The target is a DUF2314 domain-containing protein from Hymenobacter, or possibly one domain of it. Its binding site spans strands, loops and helices, mixing hydrophobic patches with charged side chains.

Target sequence: MPARLVGTELAAIVHDVDATLAQPIRQARQKLSSVKKRYAAGLPAGQTLYLTTRIFDSDGQFEQVFVRVSSWQDKIVTGTLANKLEAVHEYQPNQSITFPEQAVLDWTITAADGQEEGNYVGKFIDRLQSKGKE

Starting minibinder, 73 residues: SMSEEEYDRIIAKLPQDKRDILQSAVDALDEEGLKAYEAYMDQLENELKGEYSPQEVNDMIVMLIRKKEAANQ

The predicted pose of the binder on its target:
Amino acid sequence: MPARLVGTELAAIVHDVDATLAQPIRQARQKLSSVKKRYAAGLPAGQTLYLTTRIFDSDGQFEQVFVRVSSWQDKIVTGTLANKLEAVHEYQPNQSITFPEQAVLDWTITAADGQEEGNYVGKFIDRLQSKGKE
Amino acid sequence: SMSEEEYDRIIAKLPQDKRDILQSAVDALDEEGLKAYEAYMDQLENELKGEYSPQEVNDMIVMLIRKKEAANQ
């Protein structure tokens, strides 16, 4: 599981989530095709790929979630929800979900030693929360 | 999630204008990417409100993408 989870906490502290996150999302997406190729080639033992997307409830609330990837074929991602859900309760913990790769906001590769690659959005949110504490 | 049989039943009952919106969402993903996906998800949820959950709408989009990719093979 990635070291940082994003959820509805960001929406509570910034007014325009999409404008605020545009830059880290762009950084993540610029590398997405190479991440897909790495996944398709097989990640080293102990490494796990998570992809970040948004899920919505019937009331229009959304939550950004990590998905532990189990399949990425034909522009479609399948995986399991990897984070605690705080706003969108129509989904269940560890639920399997499938979504188009175009809905991906970010990627994270974790290694068994705890190292993390990617997670541009999560790292950006951490910086915002740290600055807000100043 | 959505089986092909369940998808076929839903599509058979959908009015043509809603089927056109679903197809437009898939076509736009190849050209416009993330913003198109979210805009068409919102449009489809409004058009199908009360009959299908956001998860079911997403599953319909996913199934149509799968069929499009299979036809291109």
């Amino acid at each position: 599981m990635p070291a940082r989870l994003v959820g509805t906490e960001l929406a509570a502290i910034v007014h325009d989530v999409d404008a605020t996150l545009a830059q880290p999302i762009r950084q993540a997406r610029q590398k997405l095709s190479s991440v897909k190729k790495r996944y398709a080639a097989g990640l080293p033992a102990g490494q796990t790929l998570y992809l970040t997307t948004r899920i919505f409830d019937s009331d229009g609330q959304f939550e950004q979630v990590f998905v532990r990837v189990s399949s990425w074929q034909d522009k479609i991602v399948t995986g399991t929800l990897a984070n605690k859900l705080e706003a969108v309760h129509e989904y269940q913990p560890n639920q399997s979900i499938t979504f188009p790769e175009q809905a991906v906001l970010d990627w994270t590769i974790t290694a068994a030693d705890g190292q993390e690659e990617g997670n541009y959005v999560g790292k950006f949110i951490d910086r915002l929360q740290s600055k807000g504490k100043e | 999630s959505m089986s092909e049989e369940e998808y076929d039943r839903i599509i058979a009952k959908l009015p043509q204008d809603k089927r056109d919106i679903l197809q437009s969402a898939v076509d736009a993903l190849d050209e416009e990417g993330l913003k198109a996906y979210e805009a068409y998800m919102d449009q489809l949820e409004n058009e199908l409100k009360g009959e299908y959950s956001p998860q079911e709408v997403n599953d319909m989009i996913v199934m149509l993408i799968r069929k499009k990719e299979a036809a291109n093979q």

All structures and binding effects here are computed estimates, with no experiment behind them. Each step mutates the running best, initially the starting design. Mutated residues belong to the binder, and the partners they touch belong to the target.

Q: Ile65 rests on target Ile76 and Pro100, while Arg66 grazes Ile76 and Thr98. Does mutating Ile65 to Leu and Arg66 to Tyr reduce predicted affinity?

A: Yes, it reduces it, and the variant has no reliable modelled position. Leucine's different branching may fit poorly, though the tyrosine could also be responsible.

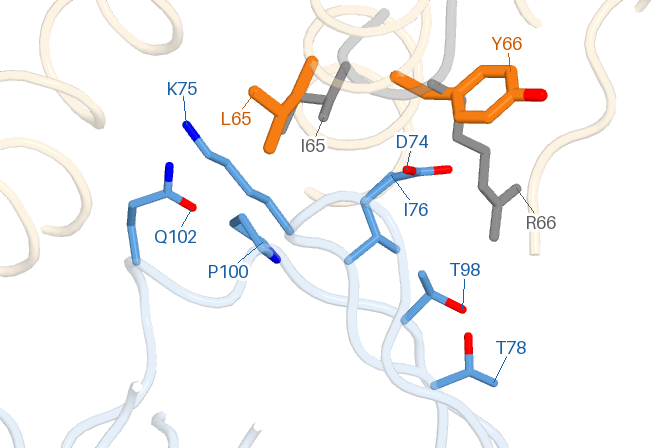
Ile65 to Leu and Arg66 to Tyr (old side chains gray, new orange), with target Ile76, Thr98 and Pro100 in blue. Each close-up shows one of several predicted models, with close polar atoms joined by dashes; some don't hold up in repeat predictions, and the text doesn't count them.

Q: Leu34 lies against target Ala103 and Leu105, and Val62 against Ile76, Thr98 and Phe99. Say we change Leu34 to Val and Val62 to Gln. Gain, loss, or no real change in binding?

A: A predicted loss. The new contacts are uncertain, but valine has less reach than leucine, and polar glutamine probably suits a largely hydrophobic patch poorly.

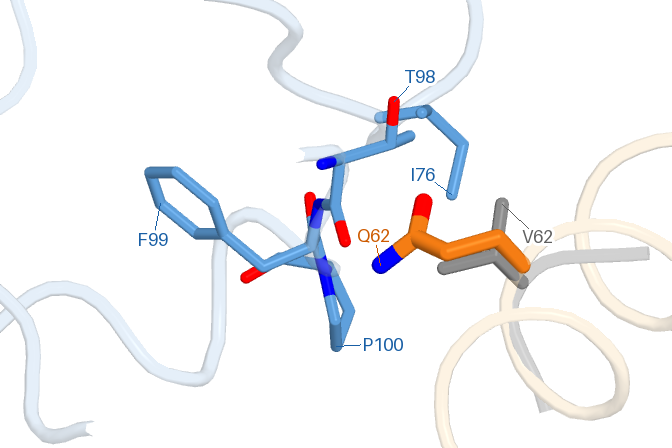
Val62 to Gln, overlaid on the earlier pose, with target Ile76, Thr98 and Phe99.

Q: Leu29, in helix 2, touches target Pro100 and Gln102; loop residue Gly33 has no steady partner. Do Leu29 to Phe and Gly33 to Asn tighten or loosen the modelled complex?

A: They loosen it greatly, leaving no trustworthy pose. The ring may be too bulky, or the loop may need glycine's flexibility.

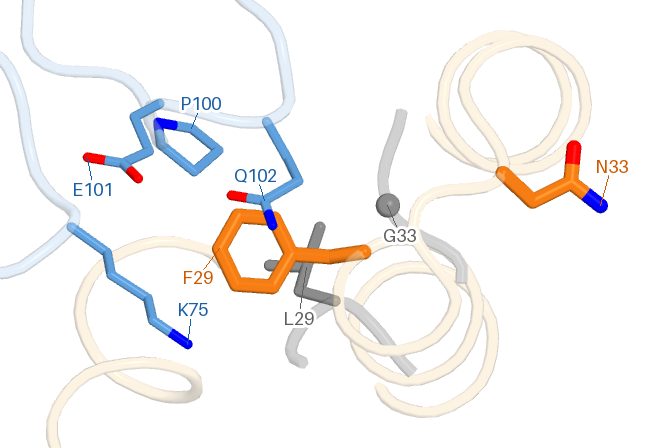
Leu29 to Phe and Gly33 to Asn, with target Pro100 and Gln102.

Q: Pro54, in helix 4, sits against target Phe56, Asp57 and Ser58, and Arg66 brushes Ile76 and Thr98. Is Pro54 to Asp with Arg66 to Leu an improvement over the running best?

A: No, predicted binding falls. The binder's placement is unclear, though aspartate near target Asp57 could be repelled.

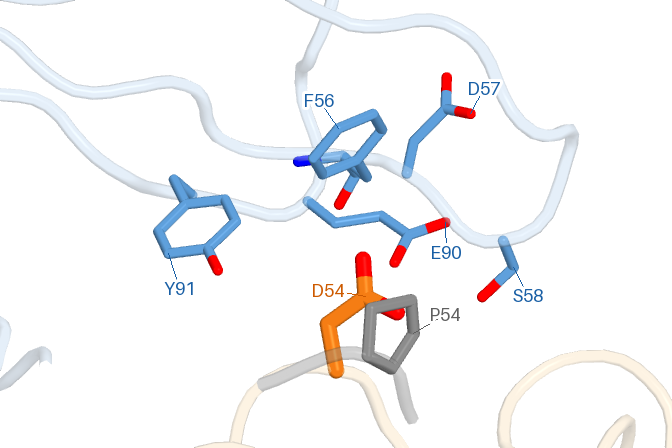
Pro54 to Asp, overlaid on the earlier pose, with target Phe56, Asp57 and Ser58.

Q: Tyr37, in helix 3, covers target Pro100 and Ala103, while Arg66 skims Ile76 and Thr98. What is the call on Tyr37 to Arg with Arg66 to Met: keep, cut, or indifferent?

A: Cut; predicted binding worsens. No dependable pose emerges, but this nonpolar patch plausibly prefers a ring to a charge.

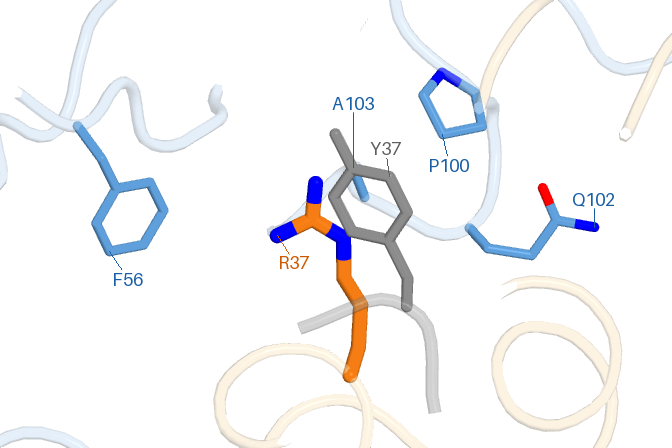
Tyr37 to Arg, with target Pro100 and Ala103.

Q: In helix 3, Glu45 just reaches target Phe56, and Asn46 holds no steady contact. Is Glu45 to Lys with Asn46 to Lys worse at binding than the running best?

A: No, it is predicted to be better, and both mutations carry forward. Lys45 now lies against Phe56, while Lys46 remains unengaged. Positive charge may also suit the nearby target Asp57 and Asp59.

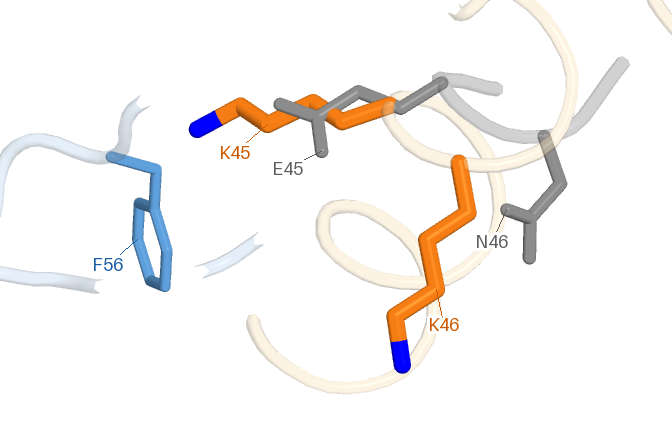
Glu45 to Lys and Asn46 to Lys, with target Phe56.

Q: Leu29 meets target Pro100 and Gln102, and Pro54 meets Phe56, Asp57 and Ser58. Does mutating Leu29 to Met and Pro54 to Lys reduce predicted affinity?

A: Yes, it reduces it, and the pose becomes uncertain. Both replacements are more flexible and may fit less snugly.

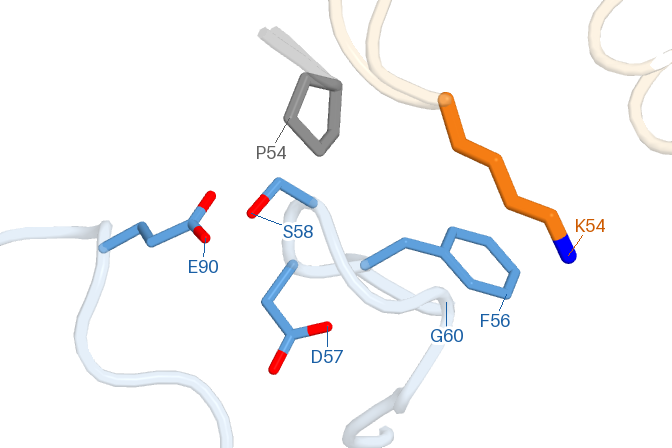
Pro54 to Lys, with target Phe56, Asp57 and Ser58.

Q: Loop residue Lys49 touches target Ser58 and forms a salt bridge with Asp59; Arg66 grazes Ile76 and Thr98. Say we change Lys49 to Glu and Arg66 to Leu. Gain, loss, or no real change?

A: A loss in computed binding. Leu66 settles on Ile76, but Glu49 has no steady partner. The broken salt bridge likely outweighs the added packing.

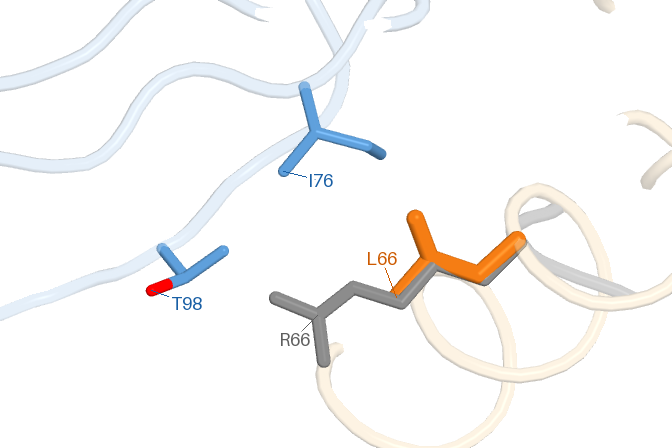
Arg66 to Leu, with target Ile76 and Thr98.

Q: Pro54 rests on target Phe56, Asp57 and Ser58, and Glu69 forms a salt bridge with Lys75. Do Pro54 to Tyr and Glu69 to Asp tighten or loosen the modelled complex?

A: They loosen it. Tyr54 retains only Phe56, while the shorter Asp69 loses Lys75 and sits near like-charged Asp74. Either change could unsettle helix 4.

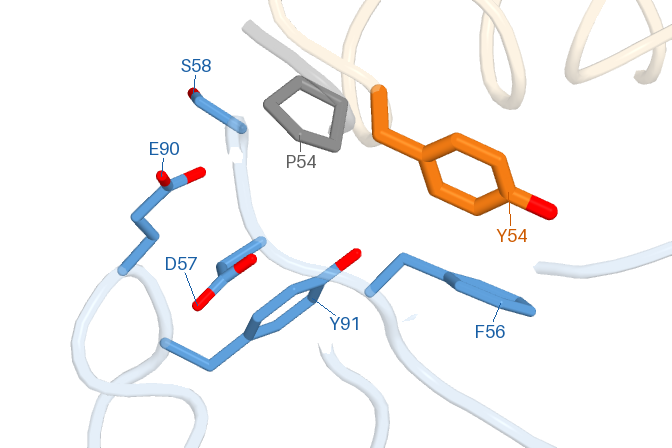
Pro54 to Tyr, with target Phe56, Asp57 and Ser58.

Q: Asp42, in helix 3, lacks a steady partner, and Val62 touches target Ile76, Thr98 and Phe99. Is Asp42 to Arg with Val62 to Leu an improvement over the running best?

A: Yes, a large predicted improvement, and both carry forward. Arg42 lies against Phe56 and Gly60 and hydrogen-bonds to the Gly60 backbone, while Leu62 keeps valine's partners. The new contacts point toward position 42, though neither mutation is tested alone.

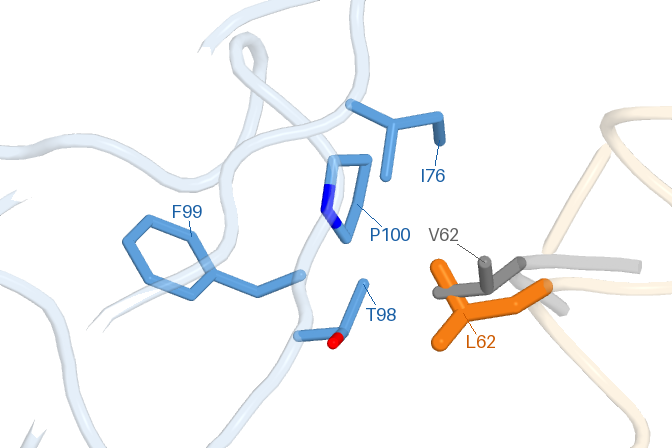
Val62 to Leu, with target Ile76, Thr98 and Phe99.

Q: In helix 4, Gln55 touches target Tyr91 and hydrogen-bonds to the Glu90 backbone; Leu62 covers Ile76, Thr98 and Phe99. For Gln55 to Ile with Leu62 to Val: keep, cut, or indifferent?

A: Keep; predicted binding improves, making this the running best. Ile55 leans on Tyr91 and Gln95, and Val62 on Ile76 and Thr98. Nonpolar packing against the tyrosine may more than repay the lost hydrogen bond.

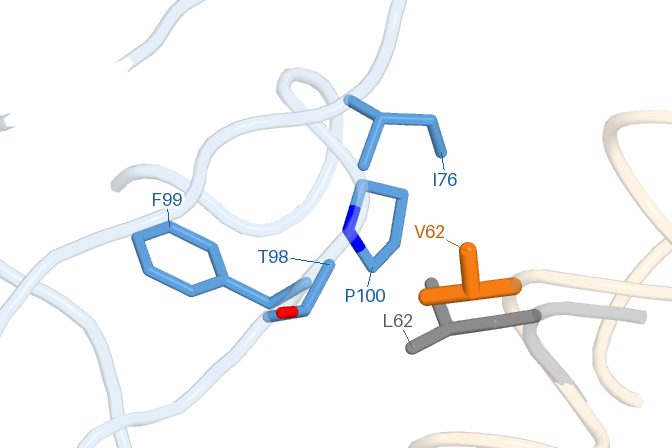
Leu62 to Val, with target Ile76, Thr98 and Phe99.

Q: Arg42 engages target Phe56 and Gly60, while Ile61 has no steady partner. Is Arg42 to Val with Ile61 to Ser worse at binding than the running best?

A: No, it is predicted to be about equivalent, so the running best stays. Val42 still touches Phe56, and Ser61 remains unengaged. Perhaps shedding aspartate and reaching Phe56 matter more than arginine itself.

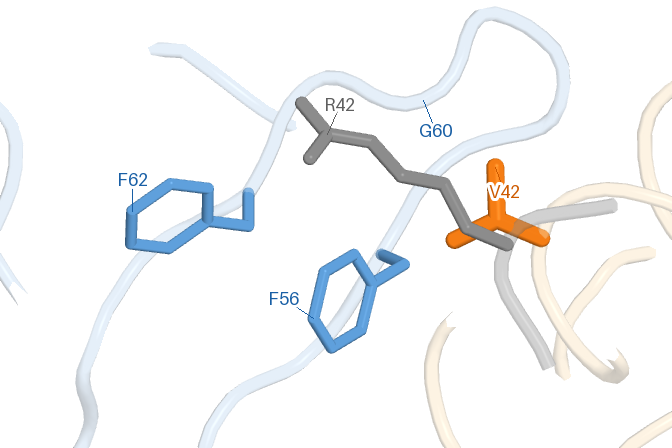
Arg42 to Val, with target Phe56, Gly60 and Phe62.

Q: Asp30 brushes target Gln102, and Val62 sits on Ile76 and Thr98. Does mutating Asp30 to Met and Val62 to Asp reduce predicted affinity?

A: Yes, it reduces it. Met30 stays marginal, while Asp62 keeps valine's partners, adds Phe99 and hydrogen-bonds to Thr98. Burying a charge there probably costs more than these contacts return.

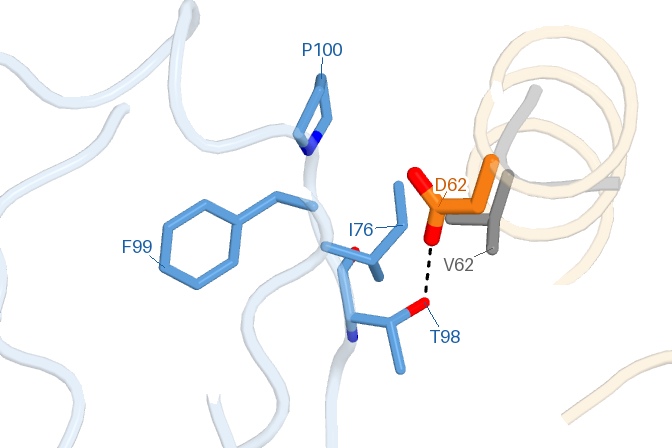
Val62 to Asp, with target Ile76, Thr98 and Phe99.

Q: Leu29 touches target Pro100 and Gln102, and Lys46 by now lies against Asp59 and Gly60. Say we change Leu29 to Met and Lys46 to Asn. Gain, loss, or no real change?

A: A large predicted loss. Met29 keeps leucine's partners, but Asn46 disengages, and binder Arg42 and Lys45 lose their hydrogen bonds to the target backbone. Lys46 may anchor this stretch, although methionine could share the blame.

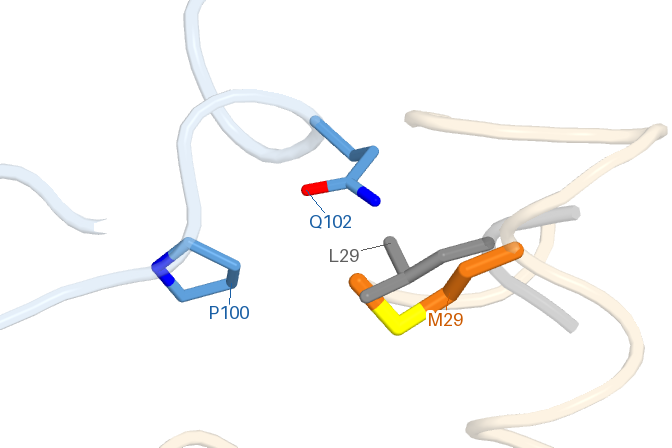
Leu29 to Met, with target Pro100 and Gln102.

Q: Glu38 forms a salt bridge with target Arg54, touches Phe56 and lies near Asp18. The binder's Pro54 now meets Asp57, Glu90 and Tyr91. Do Glu38 to Met and Pro54 to Arg tighten or loosen the modelled complex?

A: They loosen it greatly, with no reliable placement. Losing the salt bridge, proline's compact fit, or both could explain it.

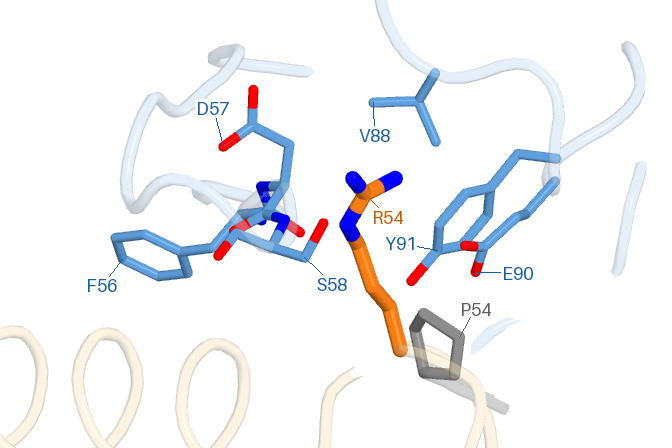
Pro54 to Arg, with target Asp57, Glu90 and Tyr91.

Q: Lys45 lies on target Phe56 and hydrogen-bonds to its backbone and to Tyr91; Lys46 touches Asp59 and Gly60. Is Lys45 to Glu with Lys46 to Ala an improvement over the running best?

A: No, it is a predicted setback. Glu45 still touches Phe56 but loses the hydrogen bonds, and Ala46 only grazes Ser58. This acidic region seems to favor long, positive hydrogen-bond donors.

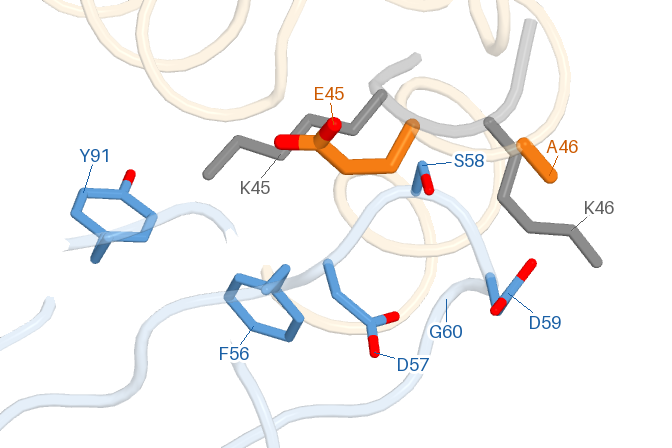
Lys45 to Glu and Lys46 to Ala, with target Phe56, Asp59 and Tyr91.

Q: Glu38 pairs with target Arg54 beside Phe56 and Asp18, while Lys46 meets Asp59 and Gly60. What is the call on Glu38 to Lys with Lys46 to Glu: keep, cut, or indifferent?

A: Cut; predicted binding worsens sharply. The pose is unresolved, but the reversals could set lysine against target Arg54 and glutamate against Asp59, both repulsive pairings.

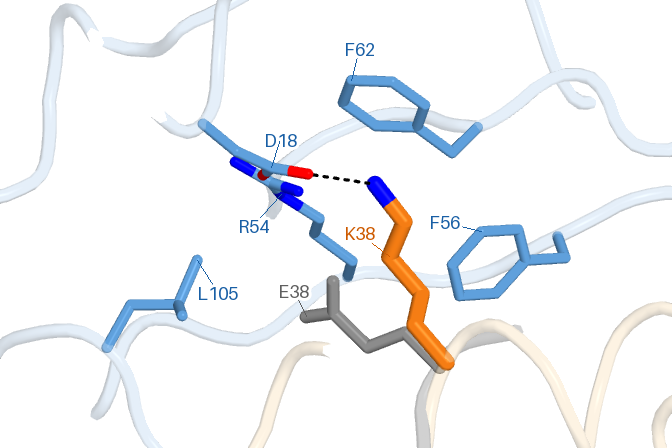
Glu38 to Lys, with target Asp18, Arg54 and Phe56.

The overall best design carries Asp42 to Arg, Glu45 to Lys, Asn46 to Lys and Gln55 to Ile. It has a confidently modelled interface and is predicted to bind far better than the start.

Final sequence: SMSEEEYDRIIAKLPQDKRDILQSAVDALDEEGLKAYEAYMRQLKKELKGEYSPIEVNDMIVMLIRKKEAANQ

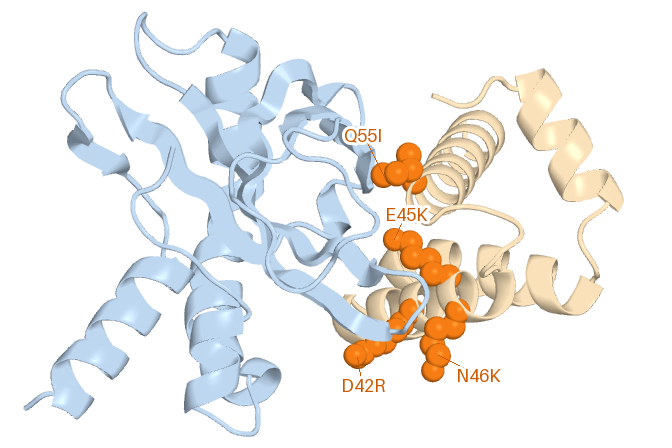
The final complex, target pale blue and binder pale orange, with side chains that differ from the start as orange spheres.

The predictions favor a binder that offers long, positive side chains to the target stretch from Phe56 to Gly60, as Lys45, Lys46 and Lys49 do. Binder position 42 reaches Phe56 as either arginine or valine. Elsewhere, negative charge appears useful, with binder Glu38 facing target Arg54 and Glu69 facing Lys75.

They also favor closely fitted hydrophobic packing. Binder Leu29, Leu34 and Tyr37 cover the target from Pro100 to Leu105, Pro54 and Ile55 meet target Tyr91, and Val62 and Ile65 meet target Ile76, with leucine also accommodated at 62.

Because mutations come in pairs, individual preferences remain inferences. Still, the models argue against acidic residues facing target Asp57 and Asp59, polar or charged side chains at binder position 62, breaking the salt bridges of Glu38, Lys49 or Glu69, and replacing Leu29 or Pro54.